# Side-chain replacements in a nanobody against a DUF2750 domain-containing protein

The target was a bacterial DUF2750 domain-containing protein, or possibly one domain of it. Its site combined a helical surface with neighbouring strands and loops.

Target sequence: MGQSSAQYHQFFIEIKKSEKIWTLRDEGGFPSPISVSGNRVMPFWSSKRRVQSIIKNVNTYSLFKSYEISYQDFIDRWLPGLKNDHFLVGINWTGSKVTGYDLEPEEVLKHLNNLIF

Starting nanobody (VHH): QVQLVETGGGLVQPGGSLRLSCTASGFTFDYYSMNWVRQAPGKGLEWLSGIFGFDGEKSYADSVKGRFTISRDNAKNTLYLQMNSLQPDDTAVYFCARSIFGKLGPDLANLVYWGQGTQVTVSS

On the target, R77, W78, G81, L82, N84 and D85 were helical, R25 and M42 lay in strands, and D26 to S32, R40 and F87 lay in loops. Numbering is sequential along each chain and follows no antibody scheme. All structures and binding outcomes came from computational prediction, not measurement.

Trial 1. The replacement was F to P at position 101 in CDR3, where phenylalanine touched target W78, G81, L82, D85 and F87. Predicted binding suffered, and the starting sequence remained the working design. Proline reached only D85 and F87, and contacts elsewhere rearranged. Its small ring and lack of an amide hydrogen probably explained the reduced packing and the loss of a backbone hydrogen bond to D85.

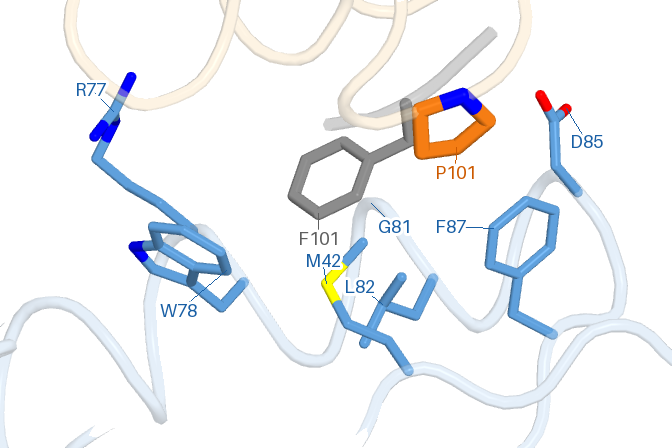
F to P at position 101 near target W78, D85 and F87, with the old side chain gray, the new one orange and target residues blue. Throughout, dashed lines are the polar contacts of just the one model drawn; the text counts only contacts that most of the models share.

Trial 2. Y to I at position 31 in CDR1 was combined with K to Q at position 103 in CDR3. Y31 had rested against target R77 and hydrogen-bonded to the D76 backbone, while K103 bonded to the target F30 backbone. Predicted binding was enhanced, and both replacements entered the working design. I31 still touched R77 and Q103 still bonded to F30. Binder D30 gained a salt bridge to R77, perhaps outweighing contacts lost by binder positions 31, 53 and 54, but neither replacement could be credited alone.

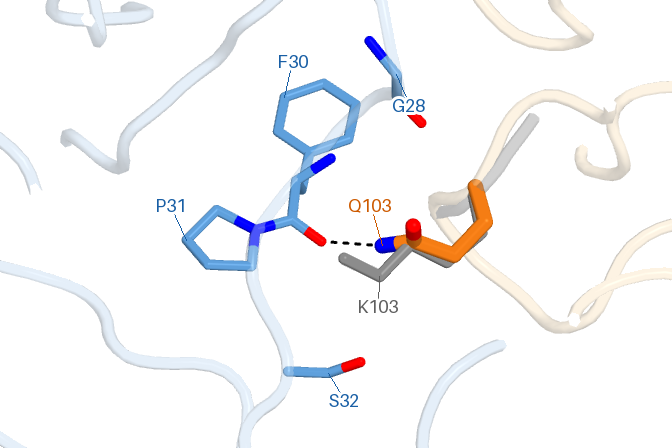
K to Q at position 103, with target G28, F30, P31 and S32.

Trial 3. F to K at position 101 replaced the ring lying against the target helix and F87, and by now M42 as well. Computed binding went down sharply, so F101 stayed. No reliable binding arrangement emerged, possibly because a charge was costly to bury among mostly nonpolar residues.

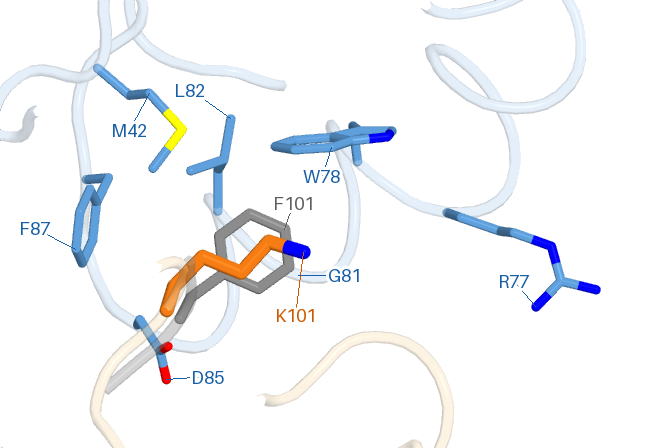
F to K at position 101, with target M42, W78, L82 and F87.

Trial 4. Y to Q at position 32 in CDR1 removed a tyrosine that hydrogen-bonded to target N84 and D85 and leaned on the latter. The nanobody was expected to bind about as before, and Y32 was retained. Glutamine only grazed those residues, suggesting that tyrosine's interactions brought little net benefit.

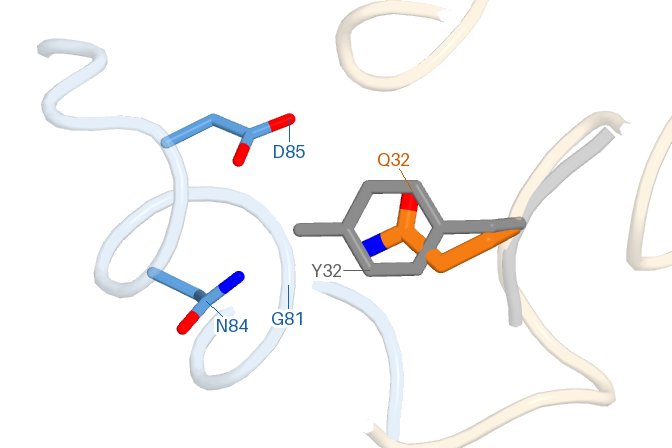
Y to Q at position 32, with target G81, N84 and D85.

Trial 5. R to H at position 98 accompanied Q to K at position 103, both in CDR3. R98 had formed a salt bridge with target D85, and Q103 a hydrogen bond with the target F30 backbone. The modelled hold loosened greatly, and the pair was dropped. The nanobody shifted, leaving neither new residue in stable contact. Since the starting design had accommodated K103, the likelier cause was that the shorter, mostly neutral histidine could not sustain the salt bridge.

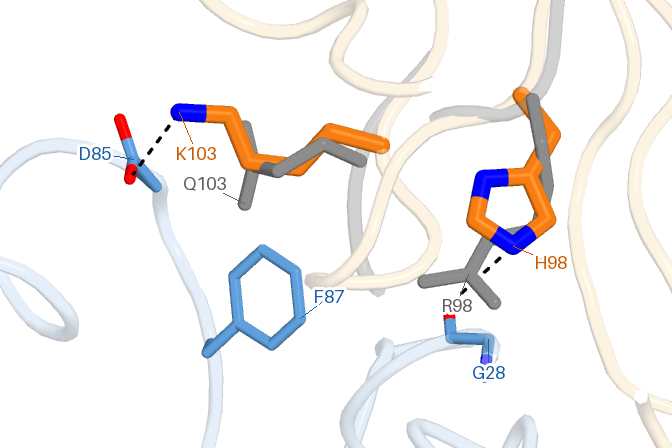
R to H at position 98 and Q to K at position 103, with target G28, D85 and F87 and the old binder overlaid on the new pose.

Trial 6. L to Y at position 104 altered a CDR3 residue whose backbone hydrogen-bonded to that of target G28. This appeared to hurt predicted binding, and L104 stayed. Tyrosine preserved the bond, although binder Y32 lost its hydrogen bond to target D85. The contacts offered no clear explanation.

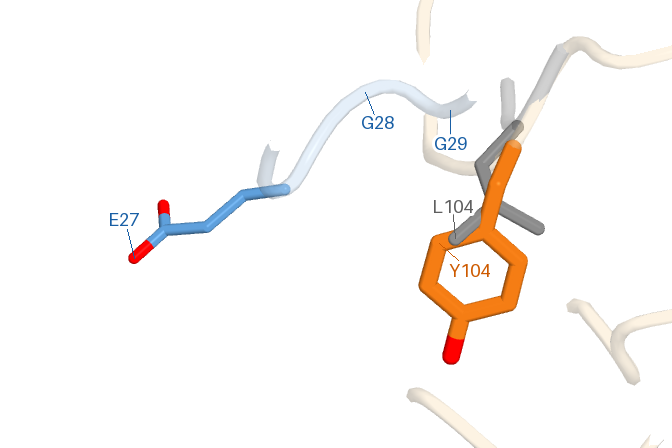
L to Y at position 104, with target E27, G28 and G29.

Trial 7. G to E at position 102 added a side chain where the CDR3 backbone paired with that of target F30. Predicted binding was greatly diminished, and glycine was kept. Glutamate maintained the pairing and pressed against target F30 and W78, while binder F101 lost contact with target M42. A bulky, charged group beside these aromatic rings probably disturbed the seating of F101.

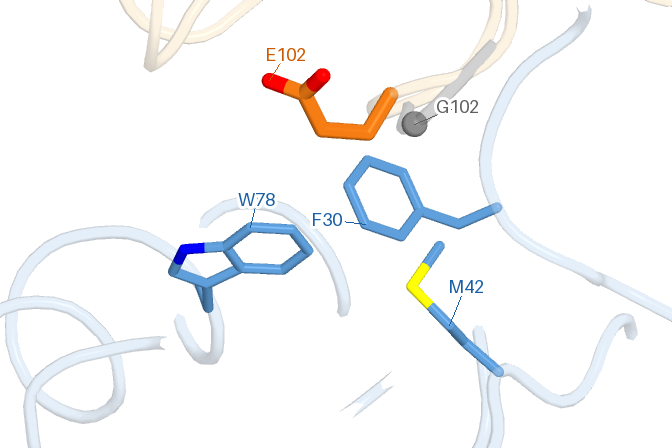
G to E at position 102, with target F30, M42 and W78.

Trial 8. Y to F at position 32 removed the hydroxyl from the ring beside target N84 and D85. Computed binding went up, and F32 joined the working design. Phenylalanine lay against both residues without hydrogen bonds. Taken with the glutamine result, this suggested that ring packing was useful, whereas the hydroxyl did not repay the cost of shedding its water.

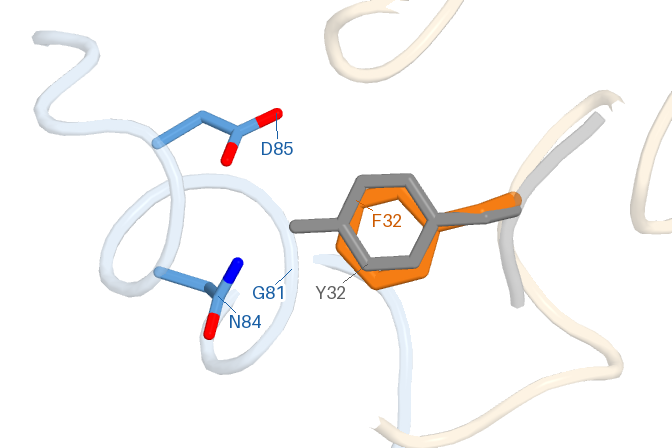
Y to F at position 32, with target G81, N84 and D85.

Trial 9. F to Y at position 32 was paired with G to R at position 102. F32 had touched target N84 and D85, and G102 the target F30 backbone. The nanobody was expected to bind far more loosely, and neither replacement was kept. Y32 hydrogen-bonded to N84, while R102 lay against target F30 and W78, near the like charge of target R25. Binder F101 lost target M42 and F87. As both charges at position 102 had now accompanied disruption of F101, crowding seemed the shared problem.

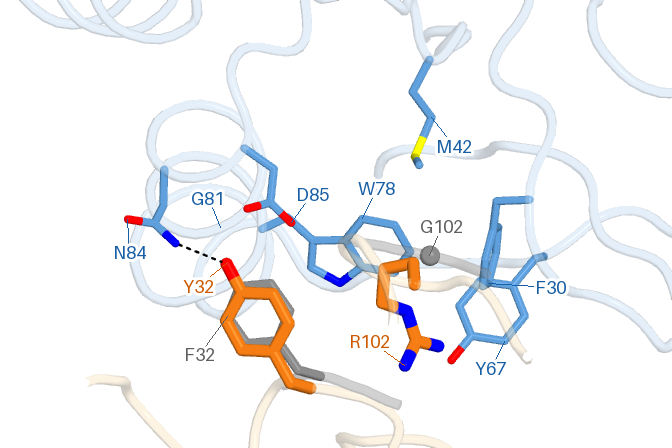
F to Y at position 32 and G to R at position 102, with target F30, M42, W78, N84 and D85.

Trial 10. R to Y at position 98 and L to V at position 104 changed the residues that made the salt bridge to target D85 and the backbone bond to target G28. The modelled hold weakened drastically, and both were discarded. The nanobody could not be placed with confidence. Loss of the charge pair was again plausible, although the branched valine might also have strained the loop.

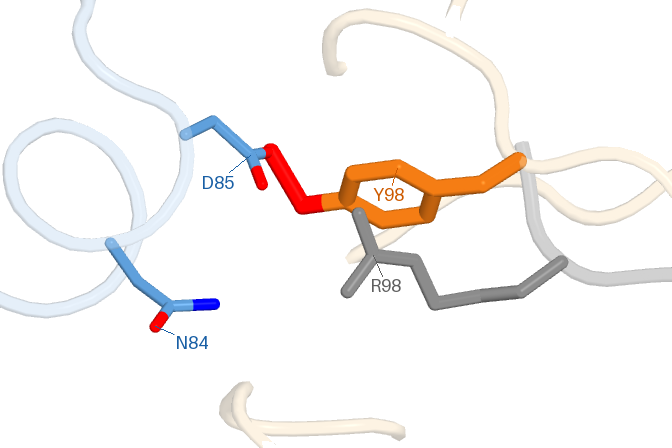
R to Y at position 98, with target N84 and D85.

Trial 11. F to P at position 32 came with F to M at position 54 in CDR2. The first ring had contacted target N84 and D85, the second target R77 and W78. Predicted binding suffered badly, so both phenylalanines stayed. P32 made no lasting contact, while M54 touched W78 and bonded through its backbone to R77. Lost aromatic packing or distortion of CDR1 by proline could have been responsible.

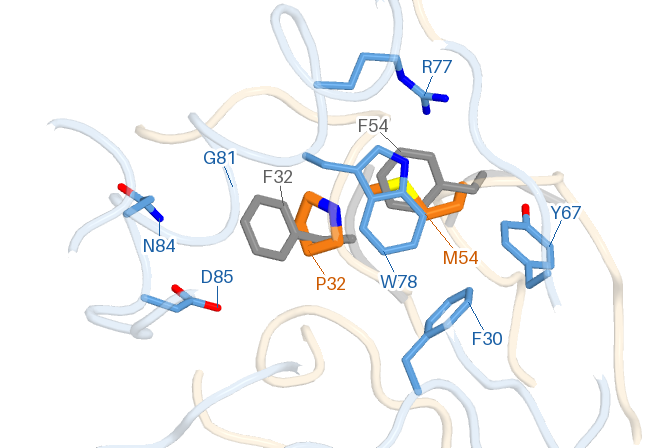
F to P at position 32 and F to M at position 54, with target R77, W78, N84 and D85.

Trial 12. F to V at position 32 was examined with E to K at position 57 in CDR2. F32 had met target N84 and D85, and E57 had formed a salt bridge with target R25. Predicted binding was diminished, and the working design stood. Neither new residue engaged the target consistently. Valine was probably too short and lysine wrongly charged for R25, though their effects were not separated.

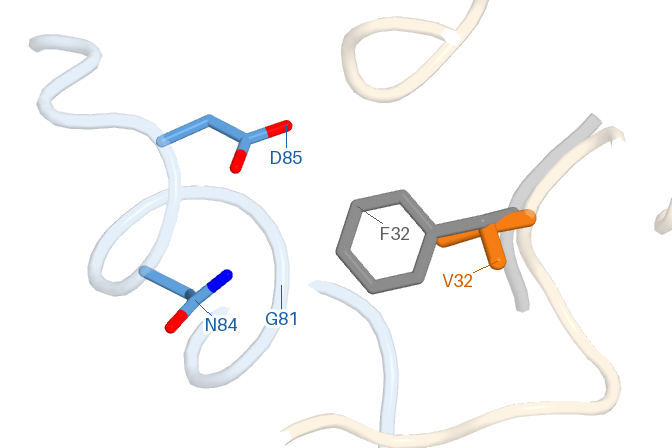
F to V at position 32, with target G81, N84 and D85.

Trial 13. F to N at position 52 in CDR2 accompanied I to G at position 100 in CDR3. F52 had covered target R25 and E27 to G29, and I100 target R40, D85 and F87. Computed binding fell, and the pair was dropped. N52 had no persistent contact, G100 merely brushed D85, and binder E57 and Q103 lost their polar links. New contacts from binder T28, F32 and L104 apparently did not compensate for the missing hydrophobic surface.

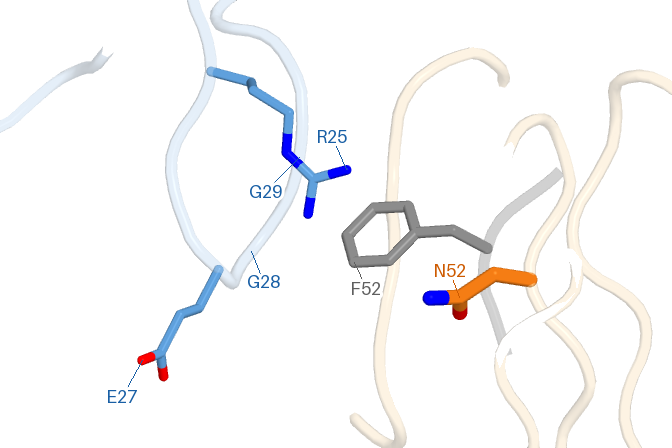
F to N at position 52, with target R25, E27, G28 and G29.

Trial 14. P to K at position 106 changed a CDR3 residue with no regular partner on the target. The nanobody was expected to bind more tightly, and K106 was carried forward. Lysine also lacked a regular partner, so contacts did not explain the gain. Altered loop flexibility or longer-range electrostatics may have contributed.

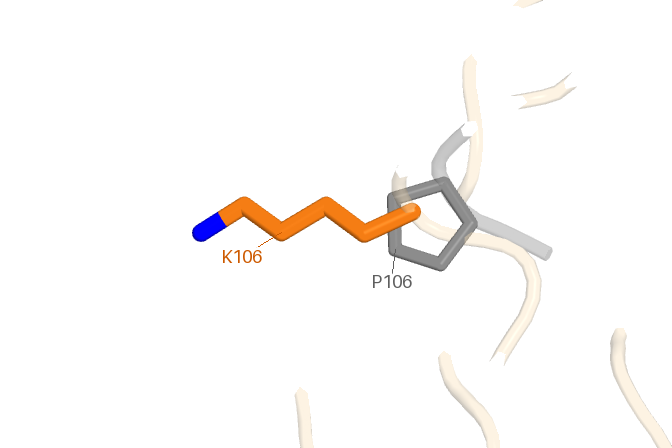
P to K at position 106, with no target residue close enough to be drawn.

Trial 15. F to N at position 101 put a small amide in place of the ring contacting target M42, W78, G81, L82, D85 and F87. The modelled hold loosened greatly, and F101 was retained. Asparagine kept the backbone bond to D85 and added a bond to the G81 backbone, but packed only against D85 and F87. The extra polar bond seemed a poor substitute for hydrophobic burial.

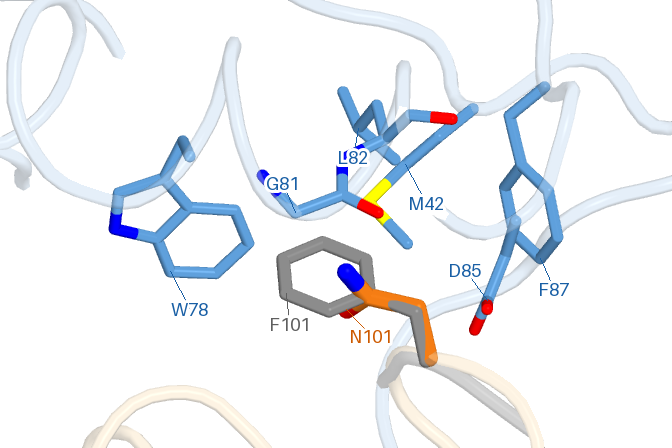
F to N at position 101, with target W78, G81, D85 and F87.

Trial 16. F to K at position 101 was repeated in the current working design, removing the same ring from the same patch. Predicted binding was severely impaired, and the replacement was rejected. Lysine reached all the ring's partners except target M42 and kept the backbone bond, while several peripheral contacts changed. Similar reach probably could not offset burying a charge and losing a flat aromatic surface.

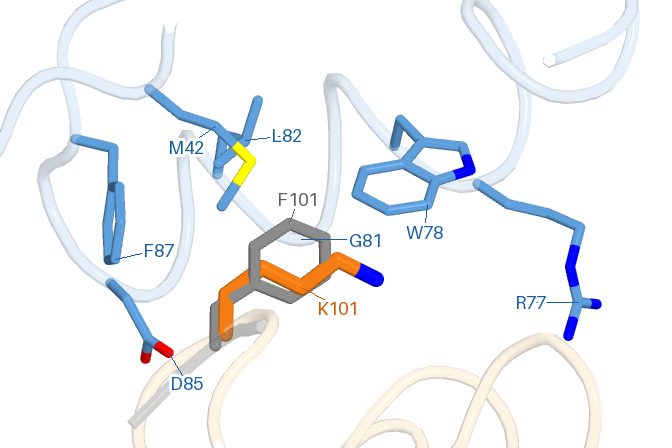
F to K at position 101, with target M42, W78, L82, D85 and F87.

The best design carried I31, F32, Q103 and K106. It was predicted to bind far better than the starting nanobody, with a confidently modelled interface.

Final sequence: QVQLVETGGGLVQPGGSLRLSCTASGFTFDIFSMNWVRQAPGKGLEWLSGIFGFDGEKSYADSVKGRFTISRDNAKNTLYLQMNSLQPDDTAVYFCARSIFGQLGKDLANLVYWGQGTQVTVSS

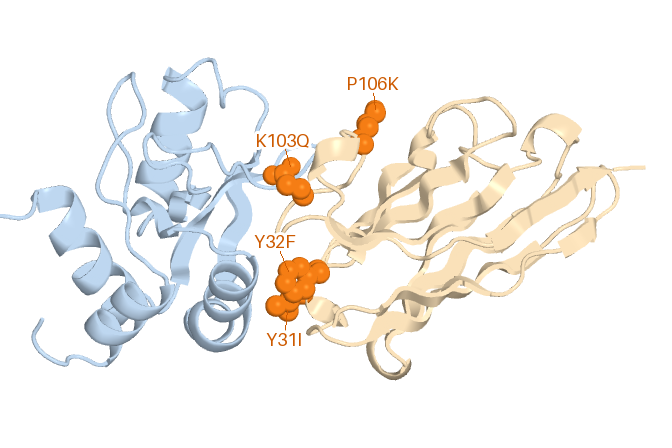
The final complex, with the target pale blue, the binder pale orange and side chains differing from the start as orange spheres.

Overall, the predictions favored a CDR3 with phenylalanine at 101 against target M42, W78, L82 and F87, glycine at 102 beside the target F30 backbone, and arginine at 98 opposite target D85. They preferred phenylalanine to tyrosine at 32, leucine to tyrosine at 104, and lysine to proline at 106. Paired replacements gave less direct support for I31 with Q103, for hydrophobic bulk at 52, 54 and 100, and for an acid at 57 facing target R25. Binder D30 and D55 also paired with target arginines but were never varied. The predictions most strongly disfavored polar or charged residues at 101, bulky charged residues at 102, and the combinations that removed R98 or joined P32 with M54.